# Refining a minibinder against a Streptomyces barrel-like protein

The target is an allene oxide cyclase barrel-like domain-containing protein from Streptomyces.

Target sequence: MSKVTNSGTGDTSGLPELSILDGRHRLAVHGLTIHQDSFTIRYTITPPLPGGDDEASILLFLEAEDDLGRTYSDWGGAFGRSPDGTHTDGSITGQPAVAAGAGEIRARITFLRDGEEFPYALTLPLP

Starting binder sequence: RVLFRSYRYEPPYRAKIDGKDVIIAAVKDRDGERYYKIAALDDRGQIGHQAYLPVDEDEIEPISAELLQ

The two are predicted to dock like this:
Amino acid sequence: MSKVTNSGTGDTSGLPELSILDGRHRLAVHGLTIHQDSFTIRYTITPPLPGGDDEASILLFLEAEDDLGRTYSDWGGAFGRSPDGTHTDGSITGQPAVAAGAGEIRARITFLRDGEEFPYALTLPLP
Amino acid sequence: RVLFRSYRYEPPYRAKIDGKDVIIAAVKDRDGERYYKIAALDDRGQIGHQAYLPVDEDEIEPISAELLQ
Repeated sequence: MSKVTNSGTGDTSGLPELSILDGRHRLAVHGLTIHQDSFTIRYTITPPLPGGDDEASILLFLEAEDDLGRTYSDWGGAFGRSPDGTHTDGSITGQPAVAAGAGEIRARITFLRDGEEFPYALTLPLP
Repeated sequence: RVLFRSYRYEPPYRAKIDGKDVIIAAVKDRDGERYYKIAALDDRGQIGHQAYLPVDEDEIEPISAELLQ
């Protein structure tokens, strides 16, 4: 395992980071975990998403396919403000099981806020 | 008893399940069973948990016609 000198935000090599929600936040992917019947994308959002029921609800959706042409659909997730208040930690899960031999997941994560969709494309390598 | 109203609202919409306010964010059918993506408030009134659950349509009570557009 080659360890690059950490000089930035703690970004994981090769994982996407992008501007979201009209440039008001940055989303960073921190990993993709393969389960027996699903996969989970872990991410952070900085600055944190607004919270509480007095703010517009933000709903999160996933669509995905792999490089073999198989498709995966949203199975839900969770996000919340970090204990120190500096960011939002989150995860979202797709099903079914990742196909054997697949090399990457091509995900579309959509934020729905006040009826407006904010879709974002991510390409994530598979182990 | 047949509850035709549960099919007339396109997600997302507000509803009650067991007396709790939720948002029905999506619906899907899997293996002959219907699952609803339910966004529920946590103890601090924040919506961050959004899970697919198999609930009976009879248990979903839409809250008024104020739907998320």

All structures and binding outcomes here are computed rather than measured.

## Round 1: Gln46 to Glu

Once the binder's Gln46 becomes Glu, it is predicted to bind far more tightly. In this loop, glutamine rests against target Gly51, whereas glutamate only grazes target Phe79, Gly80 and Arg81. Attraction to the positive arginine may help, though no salt bridge appears and such light contacts hardly explain the gain. Glu46 is carried forward.

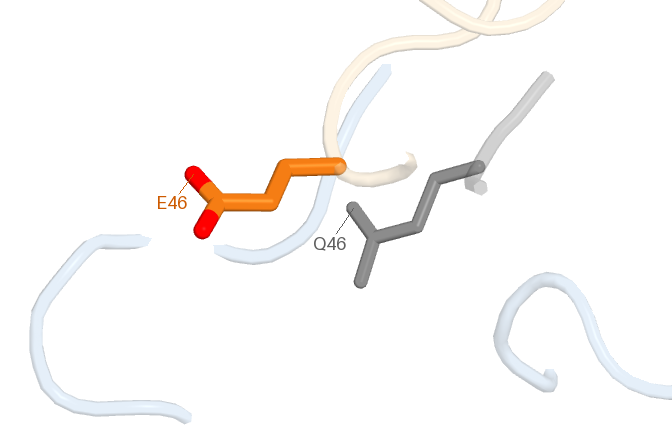
Gln46 to Glu, with the old binder overlaid on the new pose, the old side chain gray and the new orange; target residues, blue in other close-ups, are too distant to draw. These views use one predicted model apiece and draw its polar contacts as dashes; a bond that most other predictions lack is treated as absent in the text.

## Round 2: Gly48 to Phe and Gln50 to Asn

Scoring Gly48 to Phe with Gln50 to Asn suggests much poorer binding. Both original residues lie in the binder's fourth strand, where their backbones hydrogen-bond with target Phe79 and Gly77, respectively. The Gln50 side chain also bonds to the backbone of target Ile58 and Leu60, which the shorter asparagine might not reach. The variant cannot be placed reliably, however, and neither mutation can be blamed alone. Both are dropped.

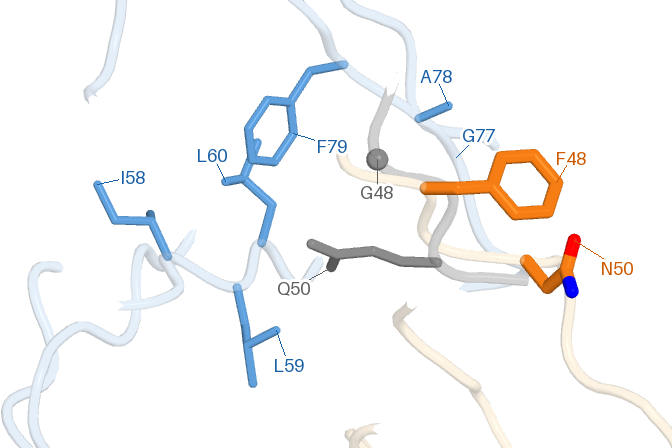
Gln50 to Asn and Gly48 to Phe, with target Ile58, Leu60, Gly77 and Phe79.

## Round 3: Ala25 to Gly

The Ala25 to Gly variant is expected to bind far more weakly than the best design so far. On the binder's second strand, the alanine methyl group nestles against target Leu59 and Phe61. Glycine yields no dependable model of the complex, perhaps because it removes this hydrophobic contact and loosens the strand. Ala25 stays.

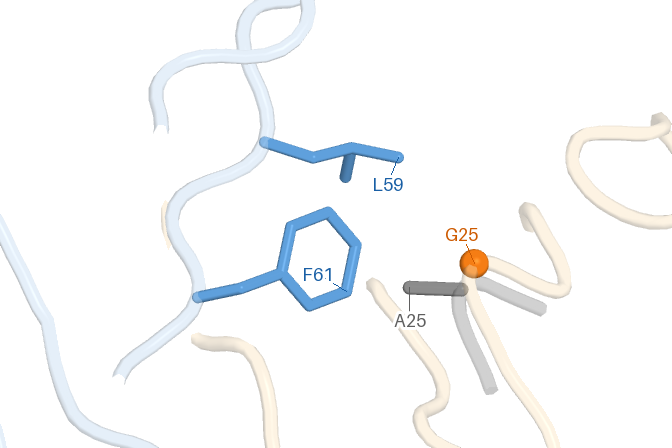
Ala25 to Gly, with target Leu59 and Phe61.

## Round 4: Leu41 to Pro

Were the binder to take on Leu41 to Pro, predicted binding would be about the same. This third-strand position loses its contact with target Gly52, while binder Tyr52 gains one with target Gly76. The changes may offset each other, or the leucine may contribute little. The mutation is not adopted in this round.

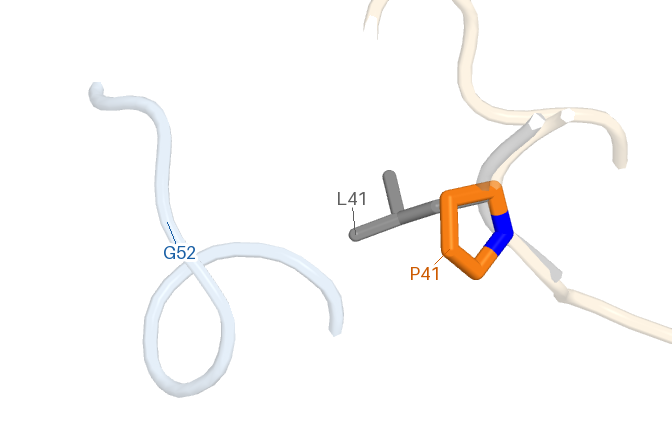
Leu41 to Pro, with target Gly52.

## Round 5: Ile47 to Thr and Gln69 to Arg

With Ile47 changed to Thr and Gln69 to Arg, the binder is predicted to hold the target more loosely. Both sit in binder loops. Isoleucine brushes target Ala78, Phe79 and Gly80, and threonine brushes target Ser57, Ile58 and Phe79. Position 69 makes no lasting contact in either form. These faint contacts leave the loss unexplained, and the pair is discarded.

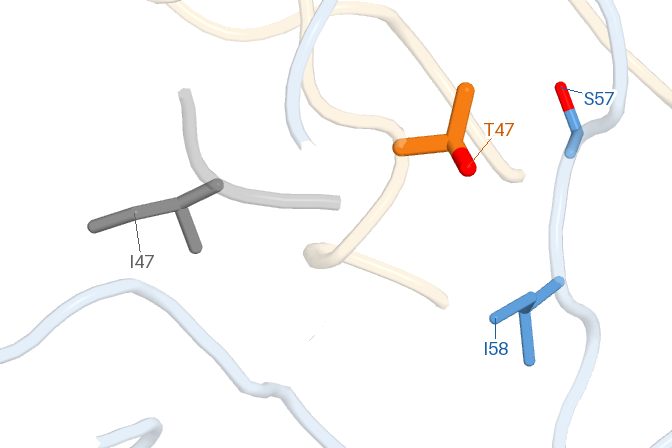
Ile47 to Thr, with the old binder overlaid on the new pose beside target Ser57 and Ile58.

## Round 6: Gln50 to Val

Modelling Gln50 to Val suggests much poorer binding. The glutamine lies against target Leu59 while its amide bonds to the backbone of target Ile58 and Leu60. Valine's short, nonpolar side chain cannot form those bonds, a likely reason that no convincing binding arrangement emerges. Gln50 stays.

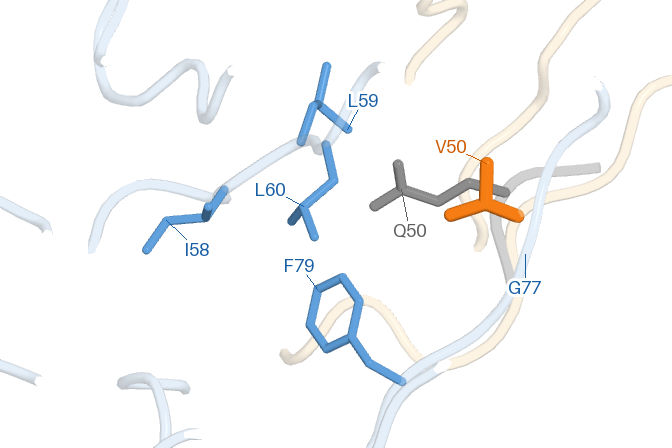
Gln50 to Val, with target Ile58, Leu59, Leu60 and Gly77.

## Round 7: Lys28 to Ile and Gly48 to Phe

The variant combining Lys28 to Ile and Gly48 to Phe is expected to bind far more weakly than the best design so far. From the binder's second strand, Lys28 hydrogen-bonds to target Ser73 and the Asp74 backbone, and leans on target Trp75. Isoleucine has no polar tip for those bonds, but the variant's placement is uncertain and the two effects cannot be separated. Neither mutation is kept.

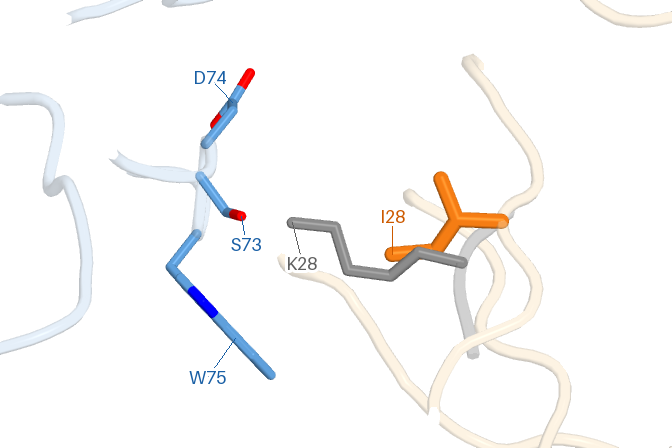
Lys28 to Ile, with target Ser73, Asp74 and Trp75.

## Round 8: Ala51 to Ser

Changing Ala51 to Ser would leave computed binding essentially unchanged. Either residue at this fourth-strand position just skims target Gly77, and the added hydroxyl apparently finds no partner on the target. The binder keeps Ala51.

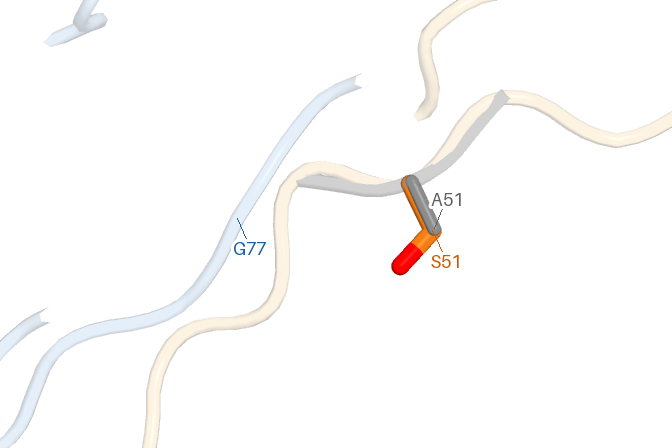
Ala51 to Ser, with target Gly77.

## Round 9: Gln50 to Leu and Tyr52 to Val

Once Gln50 becomes Leu and Tyr52 becomes Val, the binder is predicted to bind far more loosely. Tyr52, also on the fourth strand, hydrogen-bonds to target Asp74 and lies against it and Trp75. The pair removes that aromatic ring and its hydroxyl along with the Gln50 amide, and no trustworthy complex results. Either loss could be responsible, and both original residues stay.

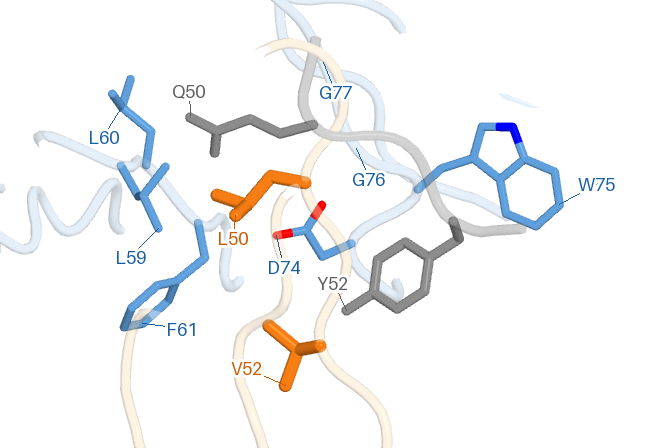
Gln50 to Leu and Tyr52 to Val, with target Leu59, Leu60, Asp74 and Trp75.

## Round 10: Glu46 to Phe

Scoring Glu46 to Phe suggests poorer binding. The ring settles against target Gly51, Gly52 and Gly80, replacing glutamate's glancing contacts around target Arg81. Since uncharged glutamine and phenylalanine both trail glutamate, charge may matter more than packing in this loop. Glu46 remains.

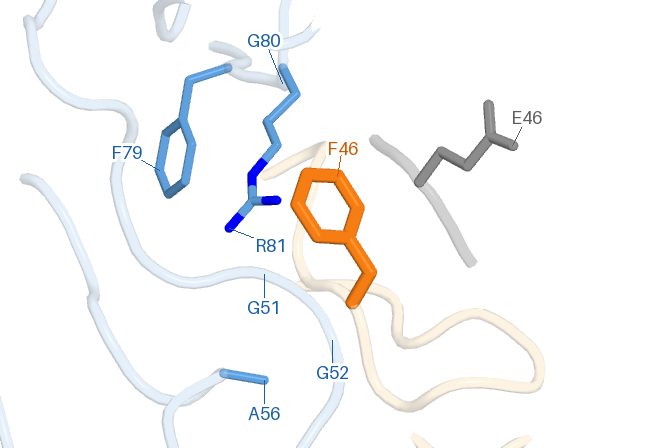
Glu46 to Phe, with the old binder overlaid on the new pose near target Gly51, Gly52, Gly80 and Arg81.

## Round 11: Arg14 to Asn and His49 to Ile

The variant with Arg14 to Asn and His49 to Ile is expected to bind on par with the best design so far. The first-strand arginine's slight contact with target Ser57 disappears. On the fourth strand, histidine rests on target Ala78, while isoleucine only grazes it and Gly77. Neither original contact seems critical, and the pair is not adopted.

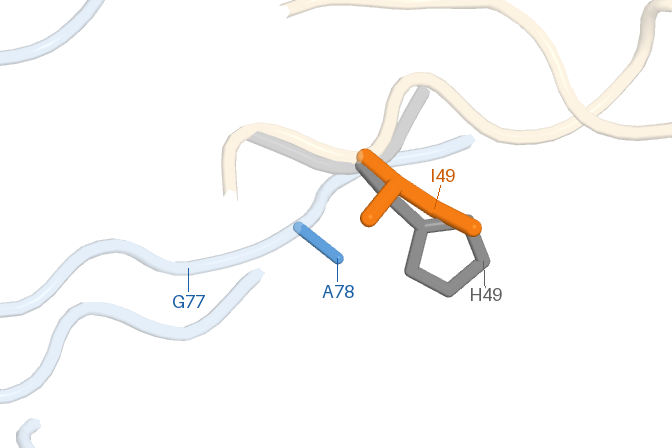
His49 to Ile, with target Gly77 and Ala78.

## Round 12: Leu41 to Pro and Gly48 to Phe

Were the binder to take on Leu41 to Pro and Gly48 to Phe, predicted binding would improve. Phe48 keeps the backbone hydrogen bonding with target Phe79 and adds packing against target Ala56, Ser57 and Phe79. Pro41 again gives up target Gly52. Elsewhere, binder Tyr52 gains contact with target Gly76, and binder Arg30 forms a salt bridge with target Asp37.

Because Pro41 alone is neutral, the ring is the likelier source of the gain, covering surface that glycine cannot reach. That would point to the partner mutations in rounds 2 and 7, although Phe48 is never tested alone and may depend on Pro41. Both are carried forward.

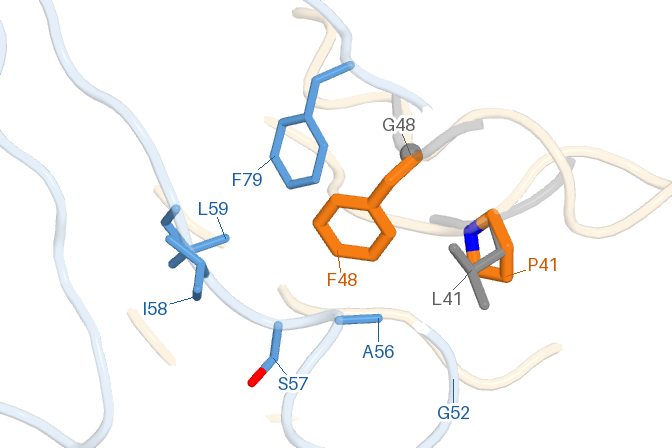
Gly48 to Phe and Leu41 to Pro, with target Gly52, Ala56, Ser57 and Phe79.

## Round 13: Gln50 to Val

When the updated binder takes on Gln50 to Val, it is predicted to bind far more loosely. Valine preserves the backbone pairing with target Gly77 and touches target Gly76 and Phe79, but the bonds to target Ile58 and Leu60 vanish. Binder Arg30, His49 and Tyr52 also lose interactions with target Asp37, Ala78 and Asp74, respectively. Gln50 thus appears to anchor the wider interface, and it stays.

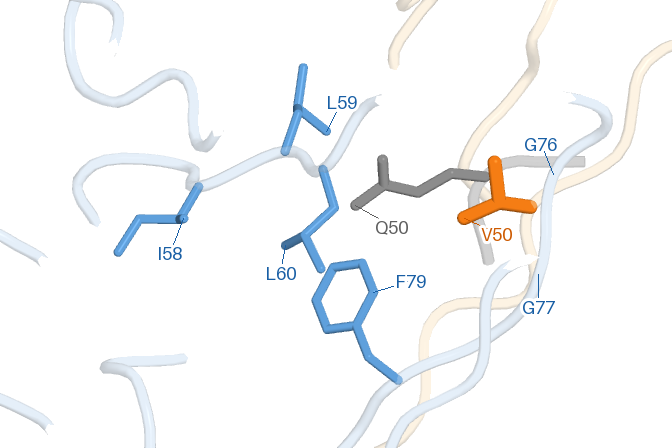
Gln50 to Val, with target Ile58, Leu60, Gly76, Gly77 and Phe79.

## Round 14: Pro12 to Ile and Lys37 to Arg

Modelling Pro12 to Ile with Lys37 to Arg suggests much poorer binding. Loop position 12 still meets target Leu59. On the third strand, arginine keeps lysine's bond to the target Leu60 backbone and its salt bridge with Asp74, and adds contact with target Phe61.

The losses lie elsewhere: binder Ala25 leaves target Leu59, and binder Lys28 and Tyr52 lose hydrogen bonds to target Ser73 and Asp74. Extra bulk at either site may disturb the fit, outweighing a new salt bridge between binder Arg8 and target Glu63. The pair is dropped.

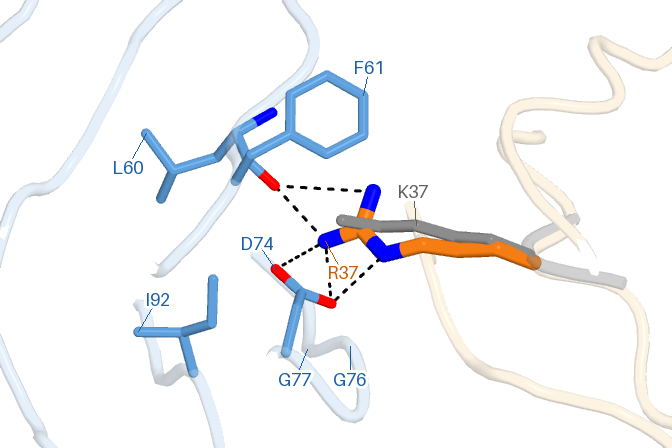
Lys37 to Arg, with target Leu60, Phe61 and Asp74.

## Round 15: Arg30 to Ile and Lys37 to Phe

The variant carrying Arg30 to Ile and Lys37 to Phe is expected to bind far more weakly than the best design so far. Second-strand Arg30 pairs with target Asp37 and lies against target Trp75 and Gln95, whereas isoleucine makes no lasting contact. Phe37 trades lysine's polar bonds for packing against target Leu59, Phe61 and Leu112, and the binder sits differently. The lost salt bridges may have helped orient it, but neither mutation is isolated. Both are discarded.

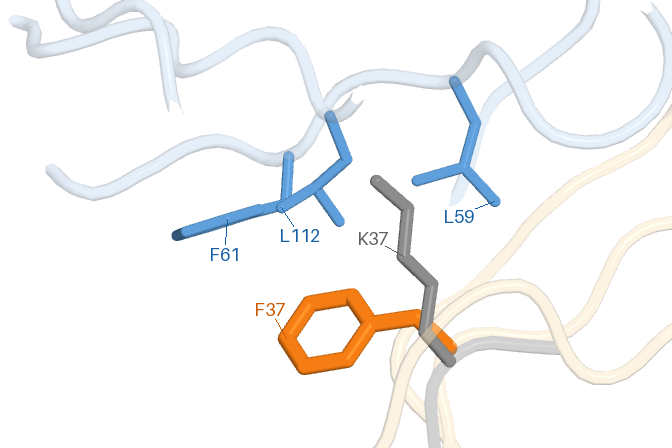
Lys37 to Phe, with the old binder overlaid on the new pose beside target Leu59, Phe61 and Leu112.

## Round 16: Tyr52 to Ser

Changing Tyr52 to Ser would bring a large predicted loss of binding. Serine still touches target Trp75 and gains hydrogen bonds to its backbone, but forfeits tyrosine's contacts with target Asp74 and Gly76. Binder Lys28 also comes off target Trp75, and binder Arg30 loses its salt bridge. The large ring probably supports this whole cluster, and Tyr52 stays.

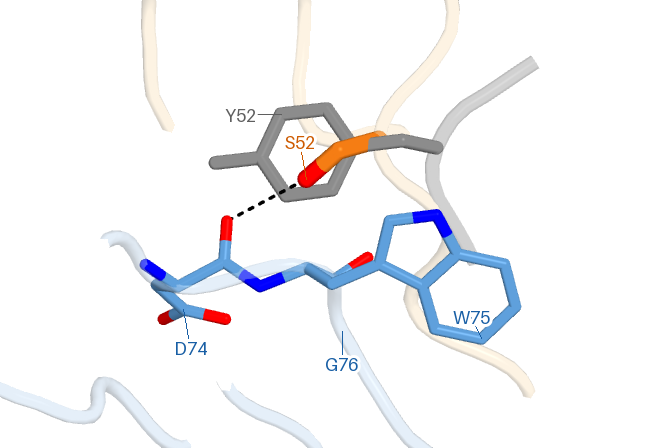
Tyr52 to Ser, with target Asp74, Trp75 and Gly76.

## The resulting design

The best design overall comes from round 12 and carries Gln46 to Glu, Leu41 to Pro and Gly48 to Phe. Its interface is modelled with confidence, and its predicted binding is far better than that of the starting binder.

Final sequence: RVLFRSYRYEPPYRAKIDGKDVIIAAVKDRDGERYYKIAAPDDRGEIFHQAYLPVDEDEIEPISAELLQ

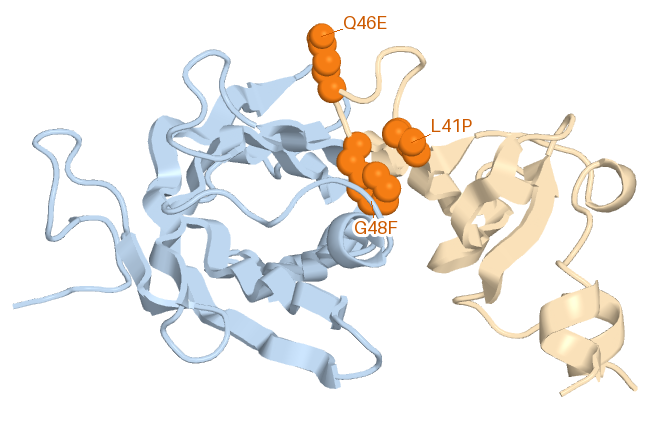
The final complex, with the target pale blue, the binder pale orange and the mutated side chains as orange spheres.

## What this target wants from a binder

The predictions favor a binder strand that pairs with the target backbone at Gly77 and Phe79. Along it, they prefer glutamine at 50 to reach the backbone of target Ile58 and Leu60, tyrosine at 52 against target Asp74 and Trp75, and phenylalanine at 48, at least alongside Pro41.

Around that strand, the favored binder keeps Ala25 and Pro12 against the hydrophobic patch at target Leu59. Its long, positive Lys28, Arg30 and Lys37 engage the region around target Asp37, Asp74 and Trp75, although these three and Pro12 are changed only in double mutants. Glutamate is preferred at binder position 46, near target Arg81, while binder positions 14, 41, 49 and 51 tolerate the substitutions tried.

The predictions argue against removing the Gln50 amide, shrinking Ala25 or Tyr52, or exchanging the binder's charged contacts for hydrophobic ones. A contact gained at the mutated position should always be weighed against what its neighbors lose.